# A nanobody against a DUF433 protein

The target is a bacterial protein containing a DUF433 domain. The site the nanobody covers is mostly helical, with adjoining loops and a stretch near the C-terminus. Every structure here is a computed model of the two proteins together, and every outcome is a prediction, not a measurement.

Target sequence: MSSAETTERVPIHTDADGVVRVASTRVTLDTIVAAFDAGATAEEIAQQYPSVALADVYSVITYYLRHQSDVCAYLQKRQQQAATVRQENERRFPPSGVRERLLARRR

Starting nanobody: EVQLLESGGGLVQPGGSLRLSCAASGFTFSKYAMSWVRQAPGKGPEWVSGINRYSGMTKYADSVKGRFTISRDNSKNTLYLQMNSLRAEDTAVYYCAKTSYTGNGFGVDYRGQGTLVTVSS

Modelled complex:
């Protein structure tokens, strides 16, 4: 055995619009990270997003944990851009009943 | 077993400031995204702000952006909300919330009694 070290590529890519997606799926880095930060296990994430292999979910989580500043900066930019678009749309097309991500029990 | 204890509310004049705190216990605080939710009298709950586990990503409802700042101290299991330039419309009971994953998306899980913020002349 000449070496025990291996190199694995993180299964993410940036599409033409600057959105980072997982493997060859439409699932975004944002989705995986948000679920993980809400306490989901990799197995639960893979069940919810079956187009993403479990190994790819783990690889993305590992990348997030090891590169938190870069990932957080990317996600912050994504949220700022999304908030700007939502703000403009709400001014032009006022939502009726639209809420933030408040889904579970209130008590 | 999750416990969230909000404090720091009170009566304040328009344009004033308050800092809310939330002491968390019964879960590993540093592993979860956290949020503030508020409920005005006679209205439904409104999500106000959120922060990830690393504090490197924060987000705000449009109604508070630029005026409120969410922060956390994971060594103290404490979440904060700095509220500046307060307006009458900010009057509400404010709740600290743990972000939870549901099978169909994300929710916020708030269980404390909340802290009342009253903005009045």

Residues are numbered sequentially along each chain, not by an antibody scheme. Each round makes one replacement in the current lead, the best nanobody so far, and is judged against it.

## The CDR loops against the target's helices

What does Y101->V do in CDR3? It makes the nanobody far less likely to bind, by the model. The tyrosine lies against target A35, A38, A40 and Q48, and its backbone hydrogen-bonds to that of A38. With valine, no reliable complex emerges, perhaps because a short, branched side chain cannot span this patch.

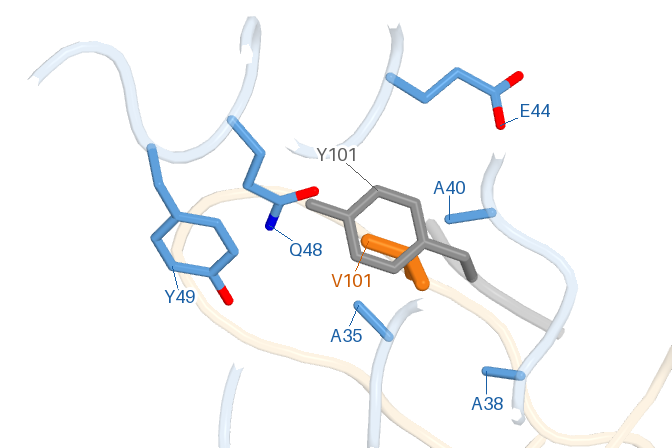
Y101->V near target A35, A38, A40 and Q48, with the old side chain gray, the new one orange and target residues blue. The close-ups each come from a single predicted structure, whose polar contacts are dashed; the text counts only contacts that most of the models share.

How does N52->S fare in CDR2? It is predicted to be very damaging. The asparagine hydrogen-bonds to target Y64, whereas the serine variant cannot be placed with confidence. Serine is also polar, but it may lack the reach or geometry of the amide.

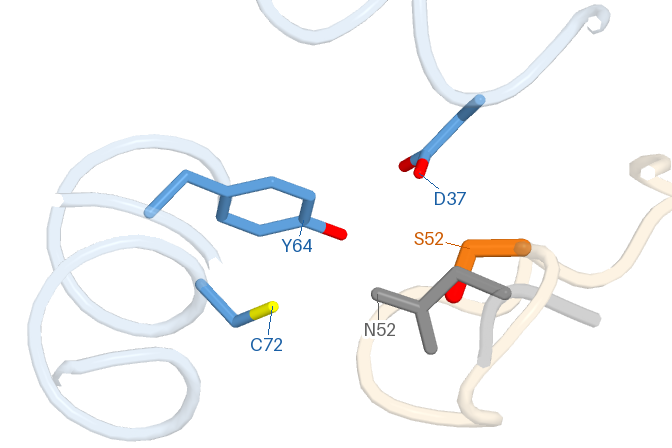
N52->S with target D37, Y64 and C72.

What follows from F106->V in CDR3? The variant is far superior by the score and becomes the current lead. Phenylalanine touches target A34, A35 and A38, and valine keeps A34 and A38. Elsewhere, binder T99 gains a hydrogen bond to the backbone of target D37, while binder A33 stops packing against that aspartate. A surface of alanines may accommodate a compact hydrophobic group more easily than a ring.

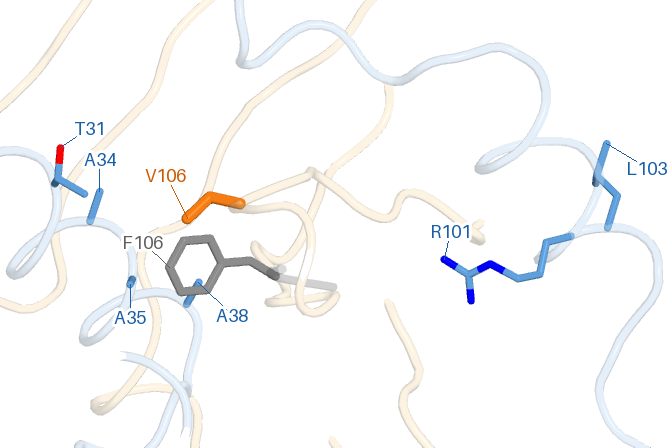
F106->V beside target A34, A35 and A38.

## The CDR2 face

What happens with Y54->V? Binding is predicted to be much weaker. The tyrosine rests on target Y64, Q68 and C72, and the variant has no dependable binding pose. Valine probably covers too little of this helical surface.

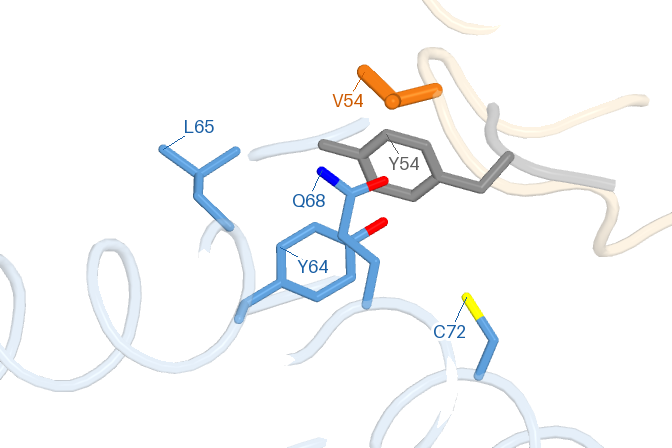
Y54->V facing target Y64, L65, Q68 and C72.

And R53->Y, one position earlier? By the score it is far inferior. The arginine forms a salt bridge with target D37, lies against F36 and hydrogen-bonds to the F36 backbone. The tyrosine variant finds no convincing placement, plausibly because a neutral ring cannot supply the charge that pairs with the aspartate.

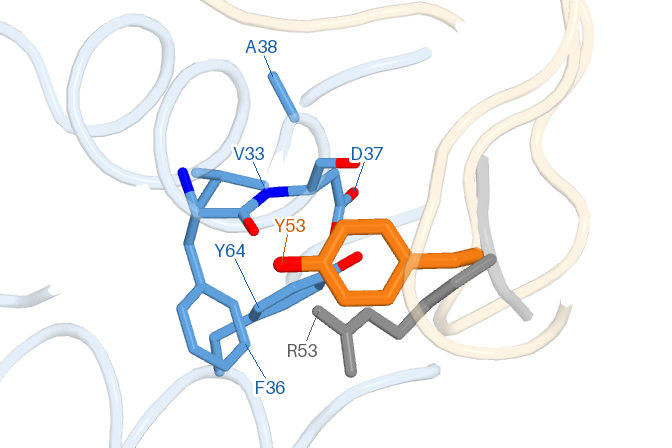
R53->Y laid onto the earlier design's pose, near target F36, D37 and Y64.

What is the effect of Y54->F? It is predicted to be tolerated, with no real gain, so the current lead keeps tyrosine. Phenylalanine retains target Y64, Q68 and C72 and adds L65, while binder T102 gains a hydrogen bond to target R101. Set beside the valine result, this suggests that the ring matters more than its hydroxyl.

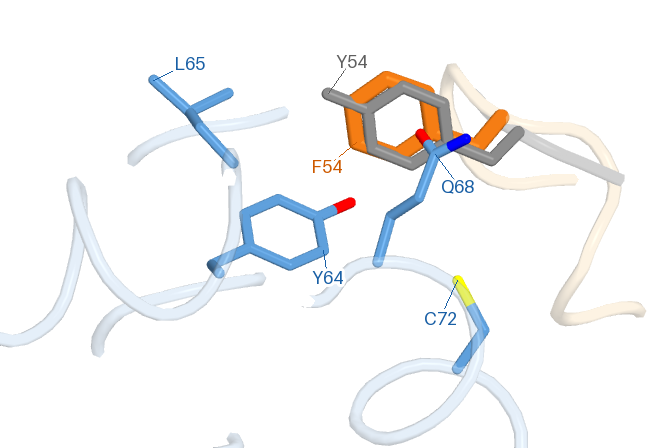
Y54->F among target Y64, L65, Q68 and C72.

How does M57->L compare? This variant is predicted to bind more tightly, and the replacement is carried forward. Both side chains sit against target L75 and Q76, but the backbone of binder T58 now gains a hydrogen bond to target Q79. Leucine is hydrophobic like methionine and less flexible, which may help settle this segment.

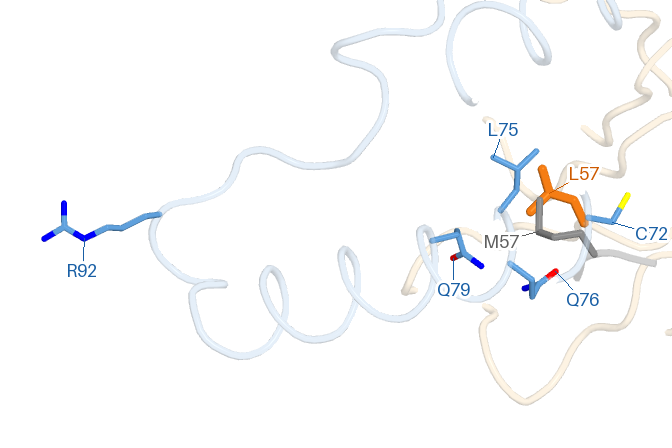
M57->L next to target L75, Q76 and Q79.

## Across the three CDRs

What comes of T99->A in CDR3? It is predicted to be advantageous and joins the current lead. Alanine stays against target A38 but gives up threonine's hydrogen bond to the backbone of target D37. The contacts alone do not explain the gain, though a smaller residue may fit more comfortably.

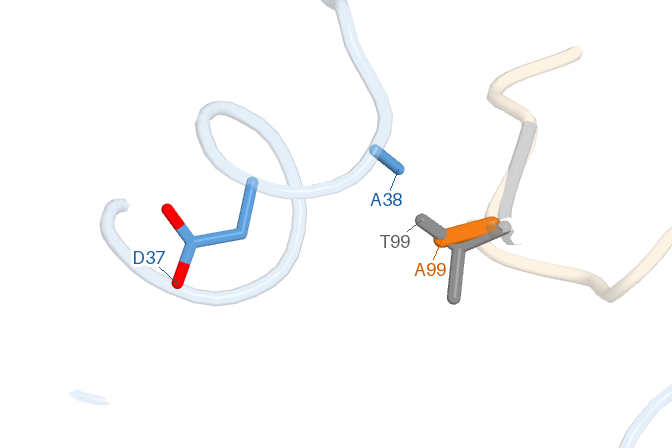
T99->A beside target D37 and A38.

How does Y54->V fare now that the binder carries L57 and A99? It is inferior by the score, though less drastically than before. This time the complex can be modeled, and valine reaches target Q68 but loses the ring's contacts with Y64 and C72. That fits the idea that this surface needs a broad side chain.

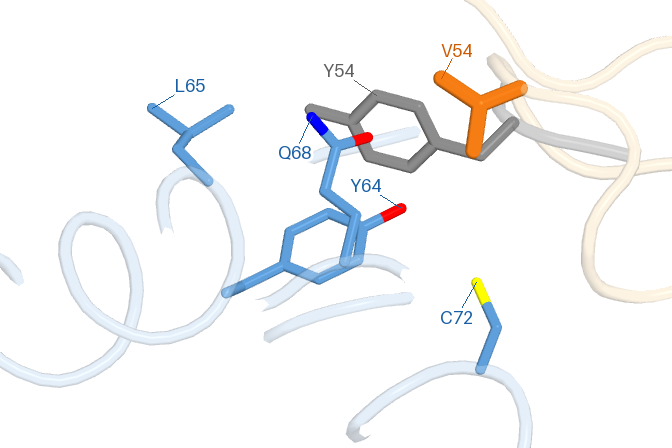
Y54->V with target Y64, L65, Q68 and C72.

Does K31->Y in CDR1 change anything? The variant is about level by the score and is not kept. Lysine and tyrosine both only graze target F36 and D37, so this position seems to contribute little.

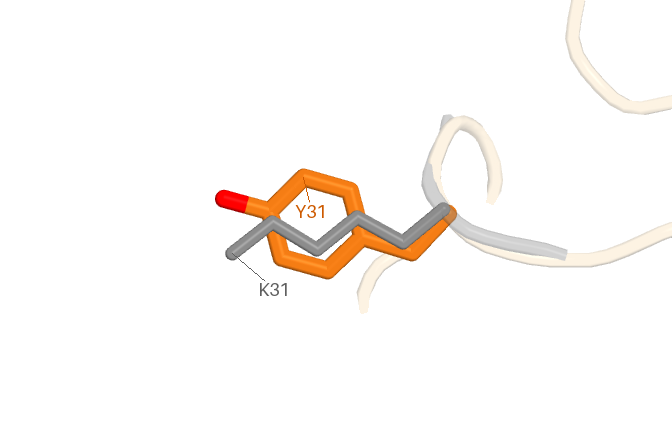
K31->Y, with no target residue close enough to be drawn.

What does L57->D do in CDR2? The nanobody is predicted to bind more weakly. Leucine touches target L75 and Q76, while aspartate keeps only L75. Placing a charge against a hydrophobic neighbor probably costs hydration without a compensating bond.

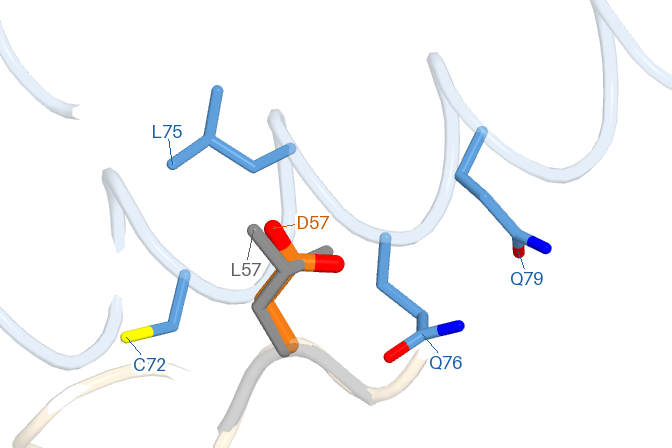
L57->D next to target L75, Q76 and Q79.

What about Y110->F at the end of CDR3? It is about as likely to bind, by the model, and the current lead stands. Tyrosine lies along target A104, R105 and R106, with backbone hydrogen bonds to R105 and R107, whereas phenylalanine makes no consistent contact. Those losses do not explain the level outcome, and may mean that the pairing with the target's tail is dispensable or uncertainly modeled.

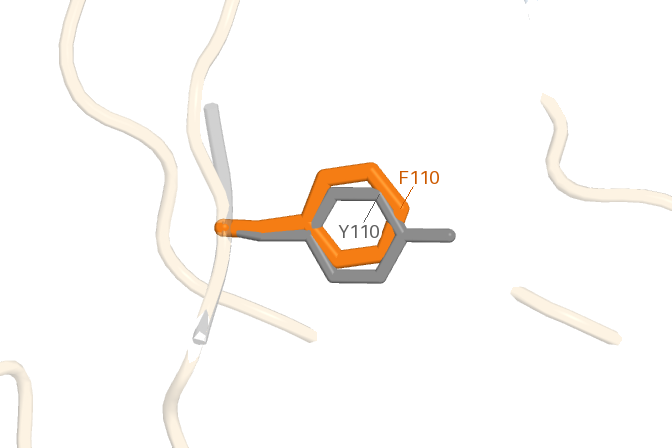
Y110->F with the old binder laid onto the new pose and no target residue near enough to be drawn.

## CDR1 and CDR2 along the helices

Where does N52->L take the design? It becomes far less likely to bind, by the model. The hydrogen bond to target Y64 disappears, leucine settles against D37 and A38, and the nanobody shifts. Binder R53 gains a backbone hydrogen bond to target D37, and binder Y54 moves onto F36 and D37. Meanwhile binder Y32 leaves target A38 and G39, and binder A33 loses its backbone bond to D37. Together with the serine result, this suggests that both the shape and the polarity of asparagine help hold the pose.

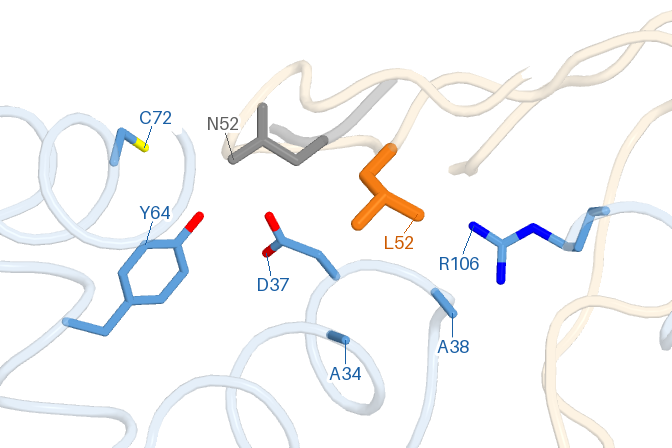
N52->L near target D37, A38 and Y64.

What results from A33->V in CDR1? It is predicted to be severely damaging. Valine keeps the backbone hydrogen bond to target D37 and also presses against that residue, while binder W47 gains contact with target E100. Added contacts do not account for the drop, but the branched side chain may crowd the aspartate.

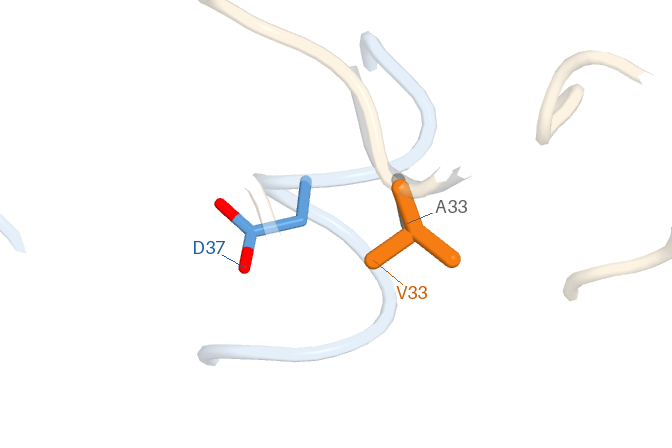
A33->V against target D37.

And its neighbor, Y32->F? Predicted binding is essentially unchanged, so tyrosine stays. Either ring rests on target A38 and G39, which suggests that the hydroxyl adds little.

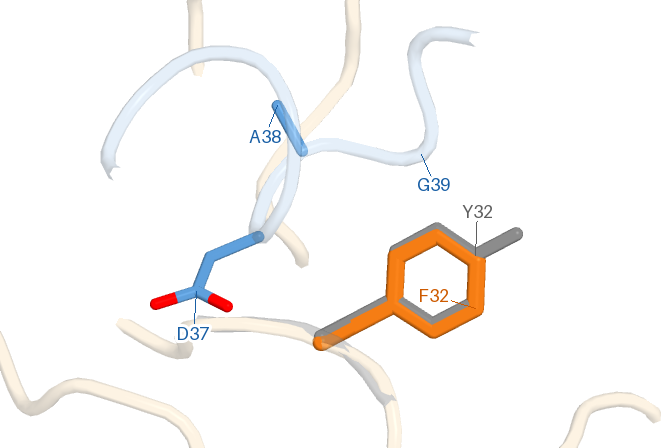
Y32->F beside target D37, A38 and G39.

How does T58->I in CDR2 compare? It is predicted to be tolerated, but is not adopted. The backbone hydrogen bond to target Q76 persists, and isoleucine's backbone also bonds to Q79. Since these bonds use the binder's main chain, the side chain may matter little.

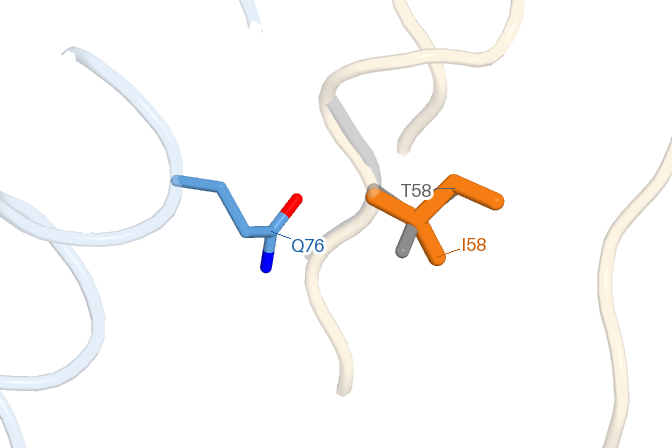
T58->I next to target Q76.

What does R53->Y do alongside binder L57 and A99? It is again far inferior by the score. Arginine lies against target F36 and D37 and forms a salt bridge with the latter, while the tyrosine variant yields no trustworthy complex. The same result in two backgrounds points to the importance of the charge pair.

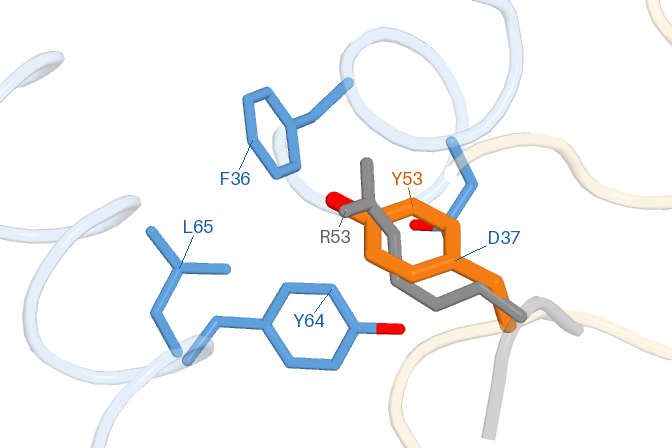
R53->Y placed on the earlier design's pose, with target F36, D37, Y64 and L65.

## The whole interface

The best design of the series carries M57->L + T99->A + F106->V. It is far superior to the start by the score, and its interface is modeled with confidence.

Final nanobody: EVQLLESGGGLVQPGGSLRLSCAASGFTFSKYAMSWVRQAPGKGPEWVSGINRYSGLTKYADSVKGRFTISRDNSKNTLYLQMNSLRAEDTAVYYCAKASYTGNGVGVDYRGQGTLVTVSS

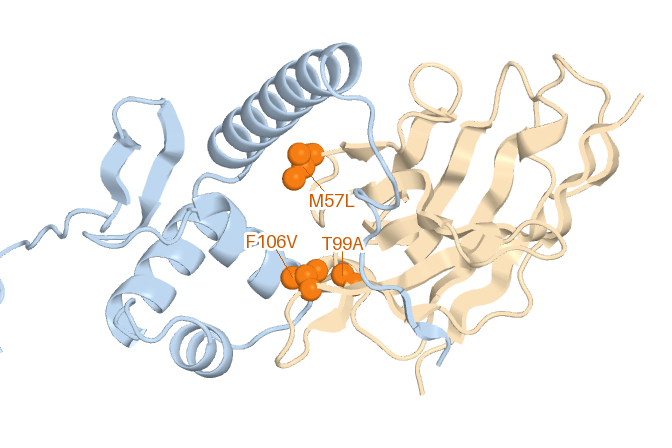
The final complex, with the target pale blue, the binder pale orange and the side chains changed by M57->L + T99->A + F106->V as orange spheres.

The predictions favor a binder that fits closely around the target stretch from A34 to A40. There, binder R53 supplies a positive charge for target D37, and binder Y101 spreads a ring over the alanines. Small or compact nonpolar side chains are preferred nearby, with alanine at binder positions 33 and 99 and valine at 106. Either tyrosine or phenylalanine serves at 32.

Along the target surface from Y64 to Q79, the predictions favor asparagine at binder position 52 for its hydrogen bond, an aromatic ring at 54 and leucine at 57. Binder positions 31, 58 and 110 accept the replacements tried. The changes to avoid, by the model, are shrinking the rings at 54 or 101 to valine, trading the charge at 53 for tyrosine, putting serine or leucine at 52, adding bulk at 33 or 106, and placing an acid at 57.